Designing a small binder for a bacterial Aha1-like domain

The surface this binder covers combines exposed aromatic side chains, acidic loops and the face of a helix. It belongs to a bacterial protein containing an Activator of Hsp90 ATPase homologue 1/2-like C-terminal domain.

Target sequence: MNKIKVKAIIDANIQKVWKHWNNPESIKGWAFASNTWECPYAENDLKVGGRFLTRMSAKDNSESFDFTGIYTEVVEFDTIKYIMDKADGEKQHRECKILFLDLGDGTTKVEEEFYLEEINSEEVQKAGWQAILENFKKFVANNQ

Starting binder, 75 residues in four helices: DERRRRVARLASEAARRLLAEGPLADVTDQQIKRVVAEVAREHDLDLDTKRRVHRQVRFAVAGLGPPLLYRLLRQ

Here is the predicted structure of the unmutated complex.
């Protein structure tokens, strides 16, 4: 199994990081990798068996899609696990994991784990996940 | 199936070239268009295949996770 991790240290305490990660109004501000995309809508029922929806749209209106799934574990200020919805004919997606770690100095480490797909190179897949995570870091810094 | 794999390999190559030029956050639509055109020329792609490669590159640089990318390619 080719499991990949991305991580960032966020310059905020874990309560703020958790809030901005999970609050739909915050999610709309960071859930995109570059300024040519935006997130116009989000829903988040943060509990085991709860569902999420994050709408991502190209600003030129050429593409829009919904990132959706279901939570399998929620430990406040610690761990989130979820499984993305599969399309018809796909195999069930593997479980993804988000770890939050209070570093004790007013900062928080966020780490995401996911599984490589054969379609894109490891470098491209990791860069995409990392870019969104870096956008989250920037958002939190600007919304203290 | 073979066509899908070809599109995926070429989109991955194009995305790798874009990463070599700078961070994903700074990739522009013009850079994507240029690199996809280069790949299409090098591999004698027909218009439909080029469009599929272009679309997949756009999703890859948007930071979409691999499962979402696969879902979008089925549309």

At the outset, the binder's first helix lies along the target's I119 to A127, its third meets the target's W37 and E63, and its fourth reaches the target's F65, F67 and M84. Every structure and effect here is computed, by comparing predicted interfaces, and none is measured. Each mutant is built on the working design, meaning the best so far, and compared with it. Mutations always refer to the binder.

1. The binder's F59 rests against the target's W37, E63 and F65, Y70 lies on the target's E90 and I119, and L10 has no steady partner. Assume L10A+F59E+Y70E is introduced: is binding predicted to drop? Yes, and the mutant cannot be placed reliably on the target. Trading aromatic rings for negative charges beside target glutamates probably costs packing and adds repulsion, though the individual effects cannot be separated.

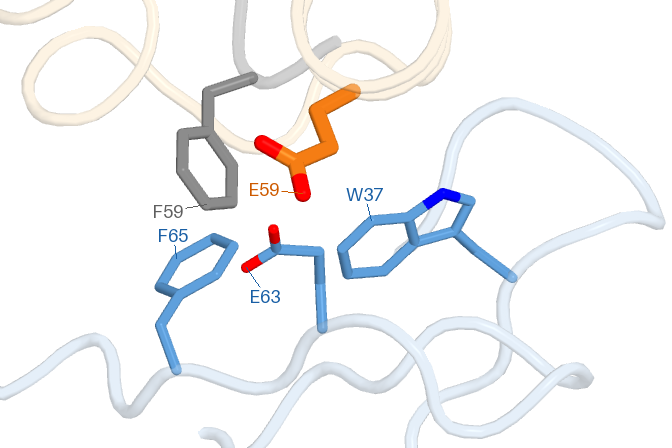
F59E beside the target's W37, E63 and F65, with the old side chain in gray, the new one in orange and target residues in blue. Here and below, any dashes link polar atoms that lie close in one sampled model; the text follows the consensus of the predictions, so the two can differ.

2. In the binder, A15 touches the target's V124, L19 spans its E123, V124 and A127, and R74 hydrogen-bonds to the backbone of its D88. How does A15L+L19I+R74W compare in predicted affinity? It falls short of the working design, with no trustworthy pose. Leucine may be too large for the alanine's space, but reshaping position 19 or removing the arginine could matter as much.

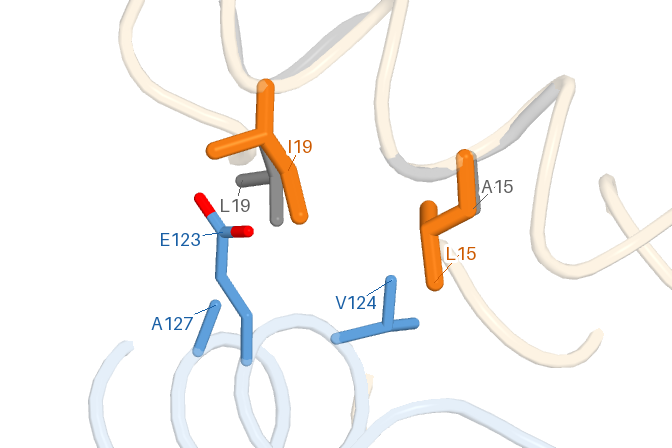
L19I and A15L overlaid on the working design's pose, near the target's E123, V124 and A127.

3. The binder's R58 forms a salt bridge with the target's D60 and a hydrogen bond with its S62. A62 sits against the target's W37, while A25 grazes its A33 and S34. Does A25G+R58L+A62E disrupt the modelled association? Yes, it fares worse, and its placement is uncertain. One plausible cause is the charged glutamate arriving where a methyl group met the tryptophan.

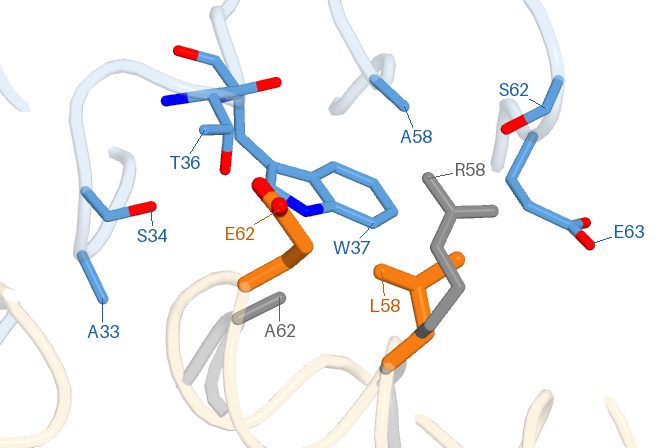
A62E and R58L overlaid on the working design's pose, near the target's W37, S62 and E63.

4. The binder's loop residue G63 only brushes the target's A33, G128, W129 and I132. With G63L, is binding expected to drop? Yes, and again no dependable pose emerges. Leucine might suit these largely nonpolar neighbors, but there may be no room for it, or the loop may need the backbone angles that glycine allows.

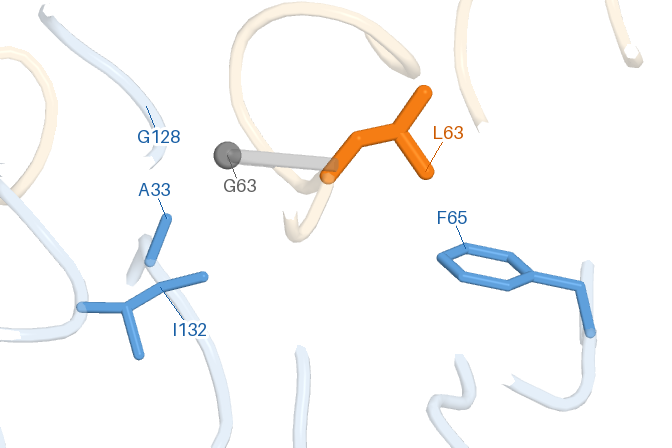
G63L among the target's A33, F65, G128 and I132.

5. S12, on the binder's first helix, hydrogen-bonds to the backbone of the target's S121. How does S12D compare in predicted affinity? It outperforms the working design by a wide margin and replaces it. The aspartate keeps that bond, adds one to the S121 side chain and nestles against the target's N120 and S121. Farther away, the binder's V61 pairs backbones with the target's S34, L24 reaches the target's A131, and R58 forms a salt bridge with the target's E63. A carboxylate can accept several hydrogen bonds, and this firmer anchor may settle the whole binder.

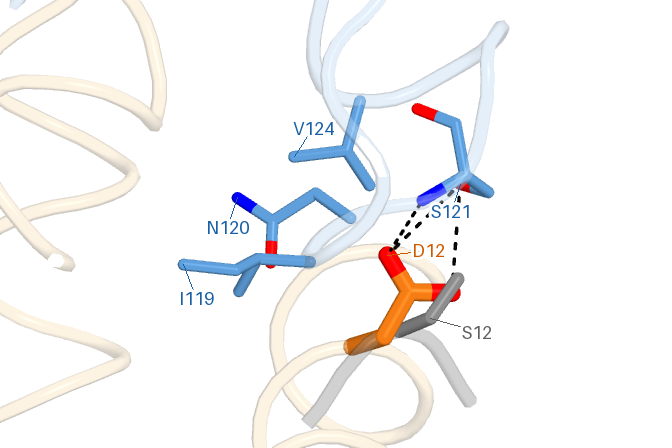
S12D beside the target's I119, N120, S121 and V124.

6. The binder's F59 still lies across the target's W37, E63 and F65. Does F59H disrupt the predicted association? Yes, it weakens it. Histidine stays against W37 and gains a hydrogen bond to E63, but loses F65. The new bond apparently cannot make up for a smaller, more polar ring.

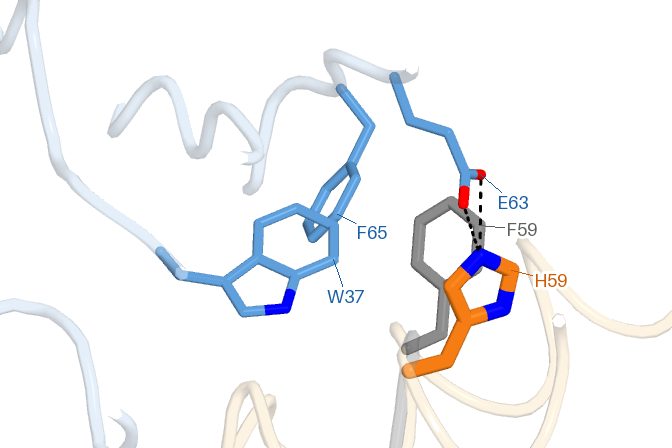
F59H with the target's W37, E63 and F65.

7. The binder's A62 now touches the target's W37 and F65 and pairs backbones with its A33. Suppose we make A62M: is binding predicted to drop? No, it stays about level, and the alanine is kept. Methionine preserves those contacts and also reaches the target's M56. The extra burial may be offset by the cost of immobilizing a flexible side chain.

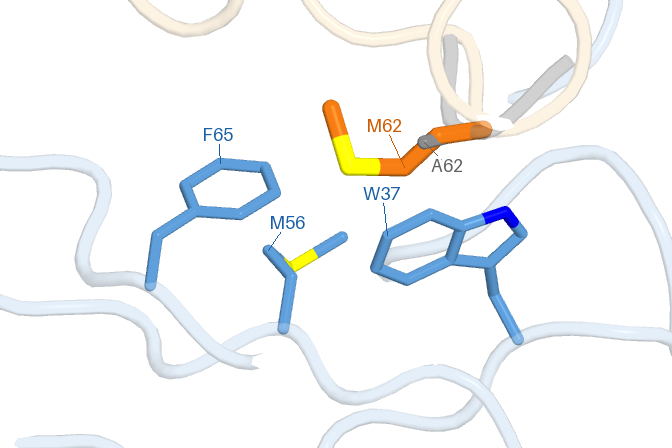
A62M with the target's W37, M56 and F65.

8. The binder's L64 lies among the target's M56, F65, F67 and I132, L68 leans on the same phenylalanines, and R71 touches the target's A87. How does L64P+L68A+R71K compare in expected affinity? It comes out ahead and becomes the working design. P64 meets the target's W129 and I132, A68 merely skims its D66, and K71 has no lasting partner. A hydrogen bond to the target's S34 passes from the binder's V27 backbone to that of V61. The lost packing makes the gain hard to explain from contacts; proline may stiffen the loop, but its effect is not isolated.

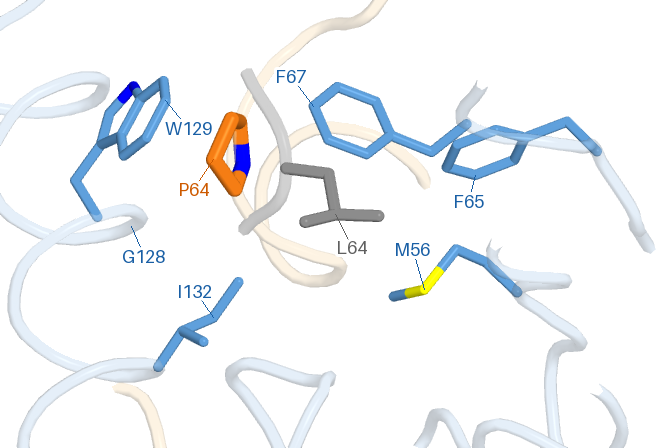
L64P amid the target's M56, F65, F67, W129 and I132.

9. The binder's D12 grips the target's N120 and S121, R16 touches its E123, and F59 covers its W37, E63 and F65. Does D12E+R16M+F59V disrupt the modelled association? Yes, severely. E12 retains the hydrogen bonds to S121 but leaves N120, and M16 still meets E123. V59 hardly reaches even W37, and the binder's V61 loses its backbone pairing with the target's S34. The missing ring is a likely contributor, though the blame may be shared.

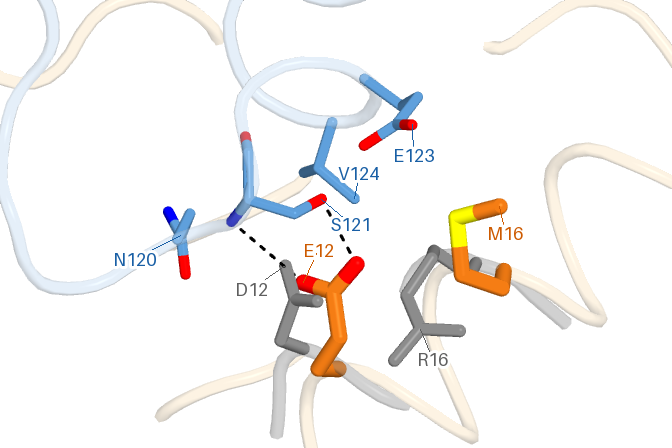
D12E and R16M near the target's N120, S121, E123 and V124.

10. The binder's D29 touches the target's T36, close to the like charge of its D60. R55 forms a salt bridge with the target's E63, and P66 rests on its F65 and F67. Given D29V+R55F+P66S, is binding predicted to drop? Yes, sharply. V29 stays on T36, F55 scarcely contacts E63, and S66 turns to hydrogen-bond with the target's E90 and R94. The V61 backbone pairing also goes. Losing the salt bridge and the proline's aromatic contacts probably outweighs any relief from charge repulsion.

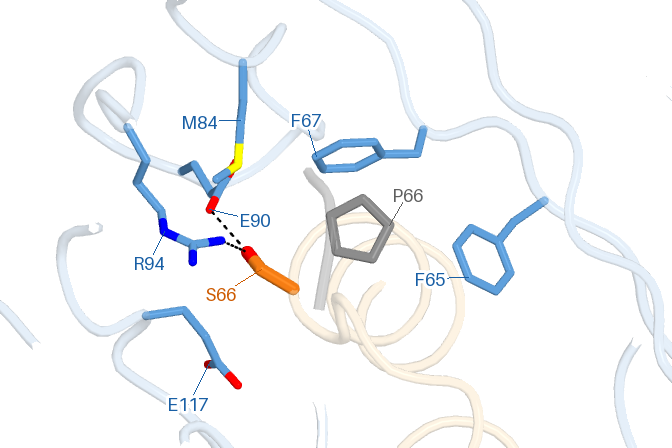
P66S with the target's F65, F67, E90, R94 and E117.

11. P67, at the start of the binder's fourth helix, sits against the target's M84, D85, K86, A87 and H93. How does P67I compare in predicted affinity? It falls far short. The binder shifts, putting isoleucine against the target's F65, F67, M84 and W129. The binder's R58 comes away from the target's W37, and the backbone bonds around the target's A33 and S34 rearrange. Proline suits a helix's first turn, and its compact ring probably helps set the binder's position.

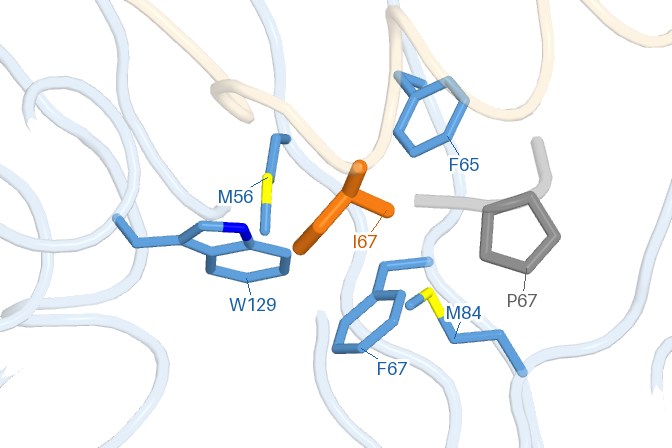
P67I with the two binders superimposed, near the target's F65, F67, M84 and W129.

12. The binder's D29 remains beside the target's T36 and D60, and F59 against its W37, E63 and F65. Does D29E+F59L disrupt the expected association? Yes, it loses ground. E29 leaves T36 yet stays near the negative charge of D60, while L59 keeps all the phenylalanine's partners. Leucine may fit them less closely than a flat ring does, but the glutamate could also be responsible.

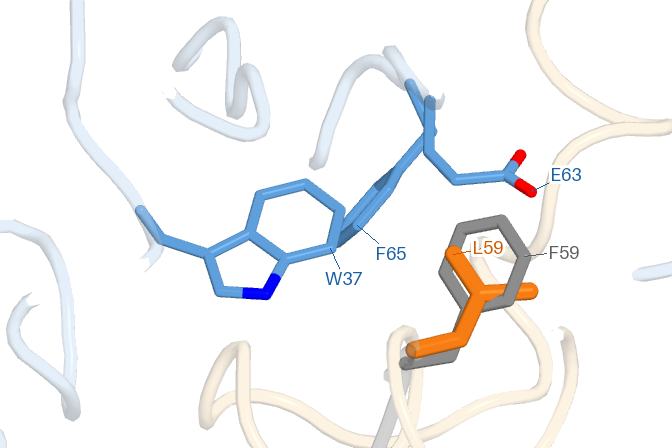
F59L with the target's W37, E63 and F65.

13. Among the neighbors of the binder's F59, the target's W37 and F65 are aromatic and its E63 is acidic. Assume F59K is introduced: is binding predicted to drop? Yes, steeply. Lysine forms a salt bridge with E63 but abandons both rings. The binder moves, and its V61 loses its hydrogen bonds to the target's S34. An exposed charge pair seems a poor exchange for aromatic packing.

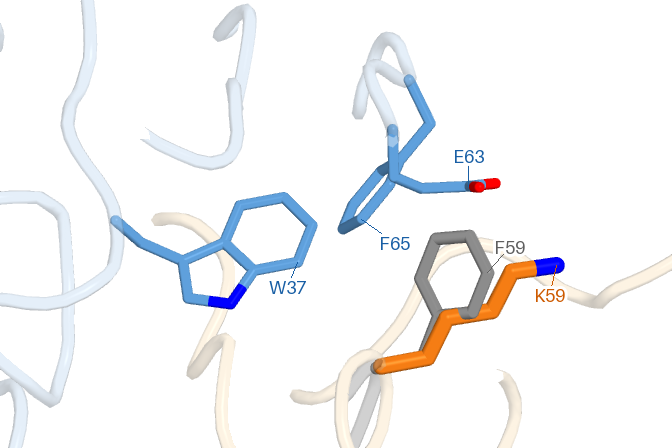
F59K with the target's W37, E63 and F65.

14. The binder's R58 holds the target's W37 by side-chain packing and a backbone hydrogen bond, and makes polar contacts with its S62 and E63. G63 lightly touches the target's A33, G128 and I132. How does R58M+G63P compare in computed affinity? It trails the working design. M58 keeps only W37, and P63 meets the target's M56 and I132. The binder's V61 and A62 lose their backbone bonds to the target's S34 and A33, suggesting that proline distorts the loop, though methionine may contribute too.

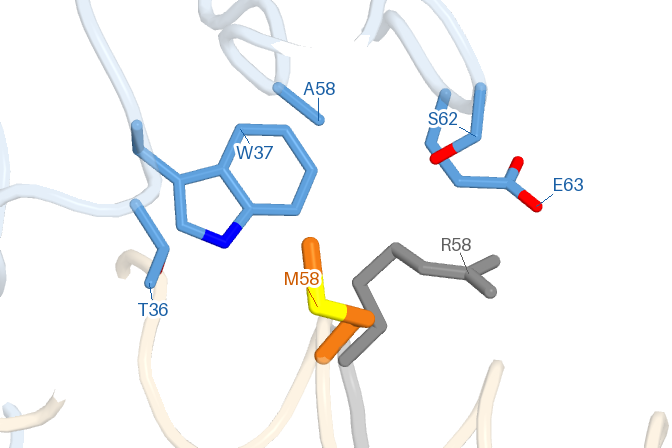
R58M near the target's T36, W37, S62 and E63.

15. The ring of the binder's F59 contacts the target's W37, E63 and F65, and tyrosine differs by just a hydroxyl. Does F59Y disrupt the predicted association? Yes, it weakens it. Tyrosine keeps every partner and adds a hydrogen bond to E63, so the contacts do not explain the loss. Perhaps the bond fails to repay the cost of stripping water from these polar groups.

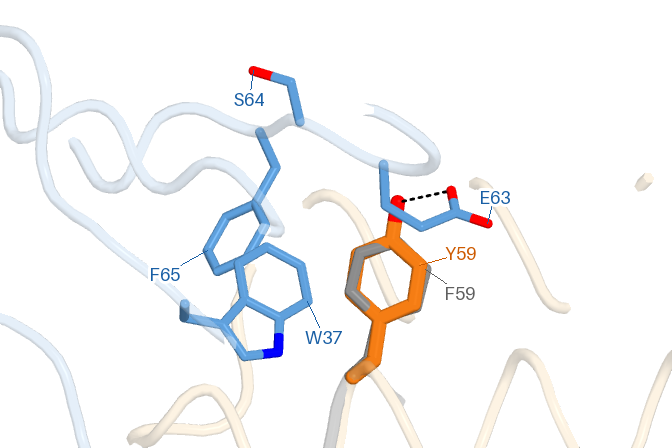
F59Y with the target's W37, E63, S64 and F65.

16. The binder's R58 engages the target's W37, S62 and E63, while P64 touches its W129 and I132. With R58I+P64Y, is binding expected to drop? No, it is predicted to rise, and this becomes the working design. I58 gives up the arginine's side-chain bonds but lies against W37 and E63, keeping the backbone bond to W37. Y64 retains the proline's partners and adds the target's M56 and F67. Filling that hydrophobic hollow plausibly helps, although neither mutation is tested alone. The gain comes despite losing the backbone pairing between the binder's V61 and the target's S34.

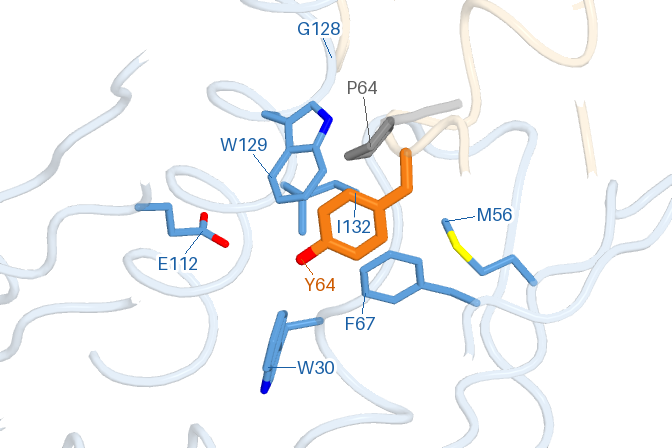
P64Y among the target's W30, M56, F67, W129 and I132.

17. The binder's L24 contacts the target's A33 and A131, I58 its W37 and E63, and L69 its F65. How does L24T+I58V+L69V compare in predicted affinity? It falls short. T24 and V69 keep their partners, while V58 holds W37 but no longer reaches E63. Every replacement is smaller, so looser packing is a reasonable guess.

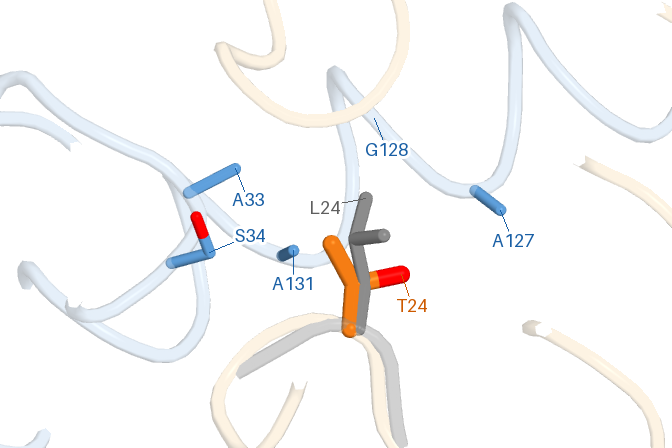
L24T near the target's A33, S34, A127, G128 and A131.

The best design is mutant 16, which differs from the start by S12D+R58I+L64Y+L68A+R71K. Its interface is modelled with confidence, and it is predicted to bind far better than the starting binder.

Final sequence: DERRRRVARLADEAARRLLAEGPLADVTDQQIKRVVAEVAREHDLDLDTKRRVHRQVIFAVAGYGPPALYKLLRQ

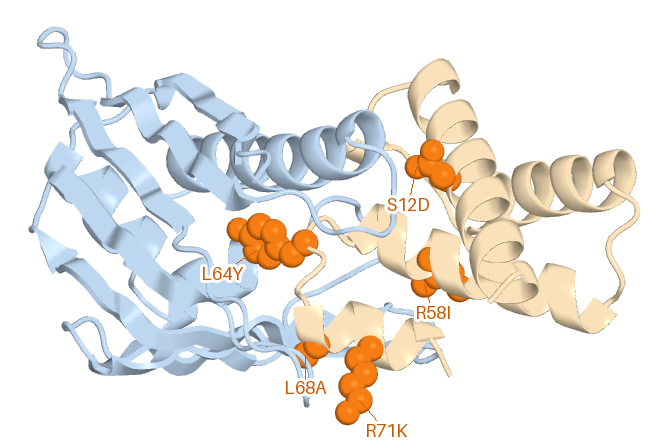
The final complex, with the target in pale blue, the binder in pale orange and side chains that differ from the start as orange spheres.

For this target, the predictions favor a polar anchor paired with close hydrophobic packing. The clearest gain comes from aspartate at binder position 12, hydrogen-bonded to the target's S121. Phenylalanine is preferred at 59, against the target's W37 and F65, and proline at 67, against its M84. Isoleucine at 58 and tyrosine at 64 do well together, with the tyrosine among the target's M56, F67, W129 and I132. Position 62 accepts alanine or methionine.

The predictions argue against enlarging the binder's G63, and against trading F59 for a hydrogen bond or salt bridge to the target's E63. More tentatively, since they change only in combination, the binder's A15, L19, L24, R55, P66 and L69 look worth keeping, and acidic side chains are best kept away from the target's W37 and F65.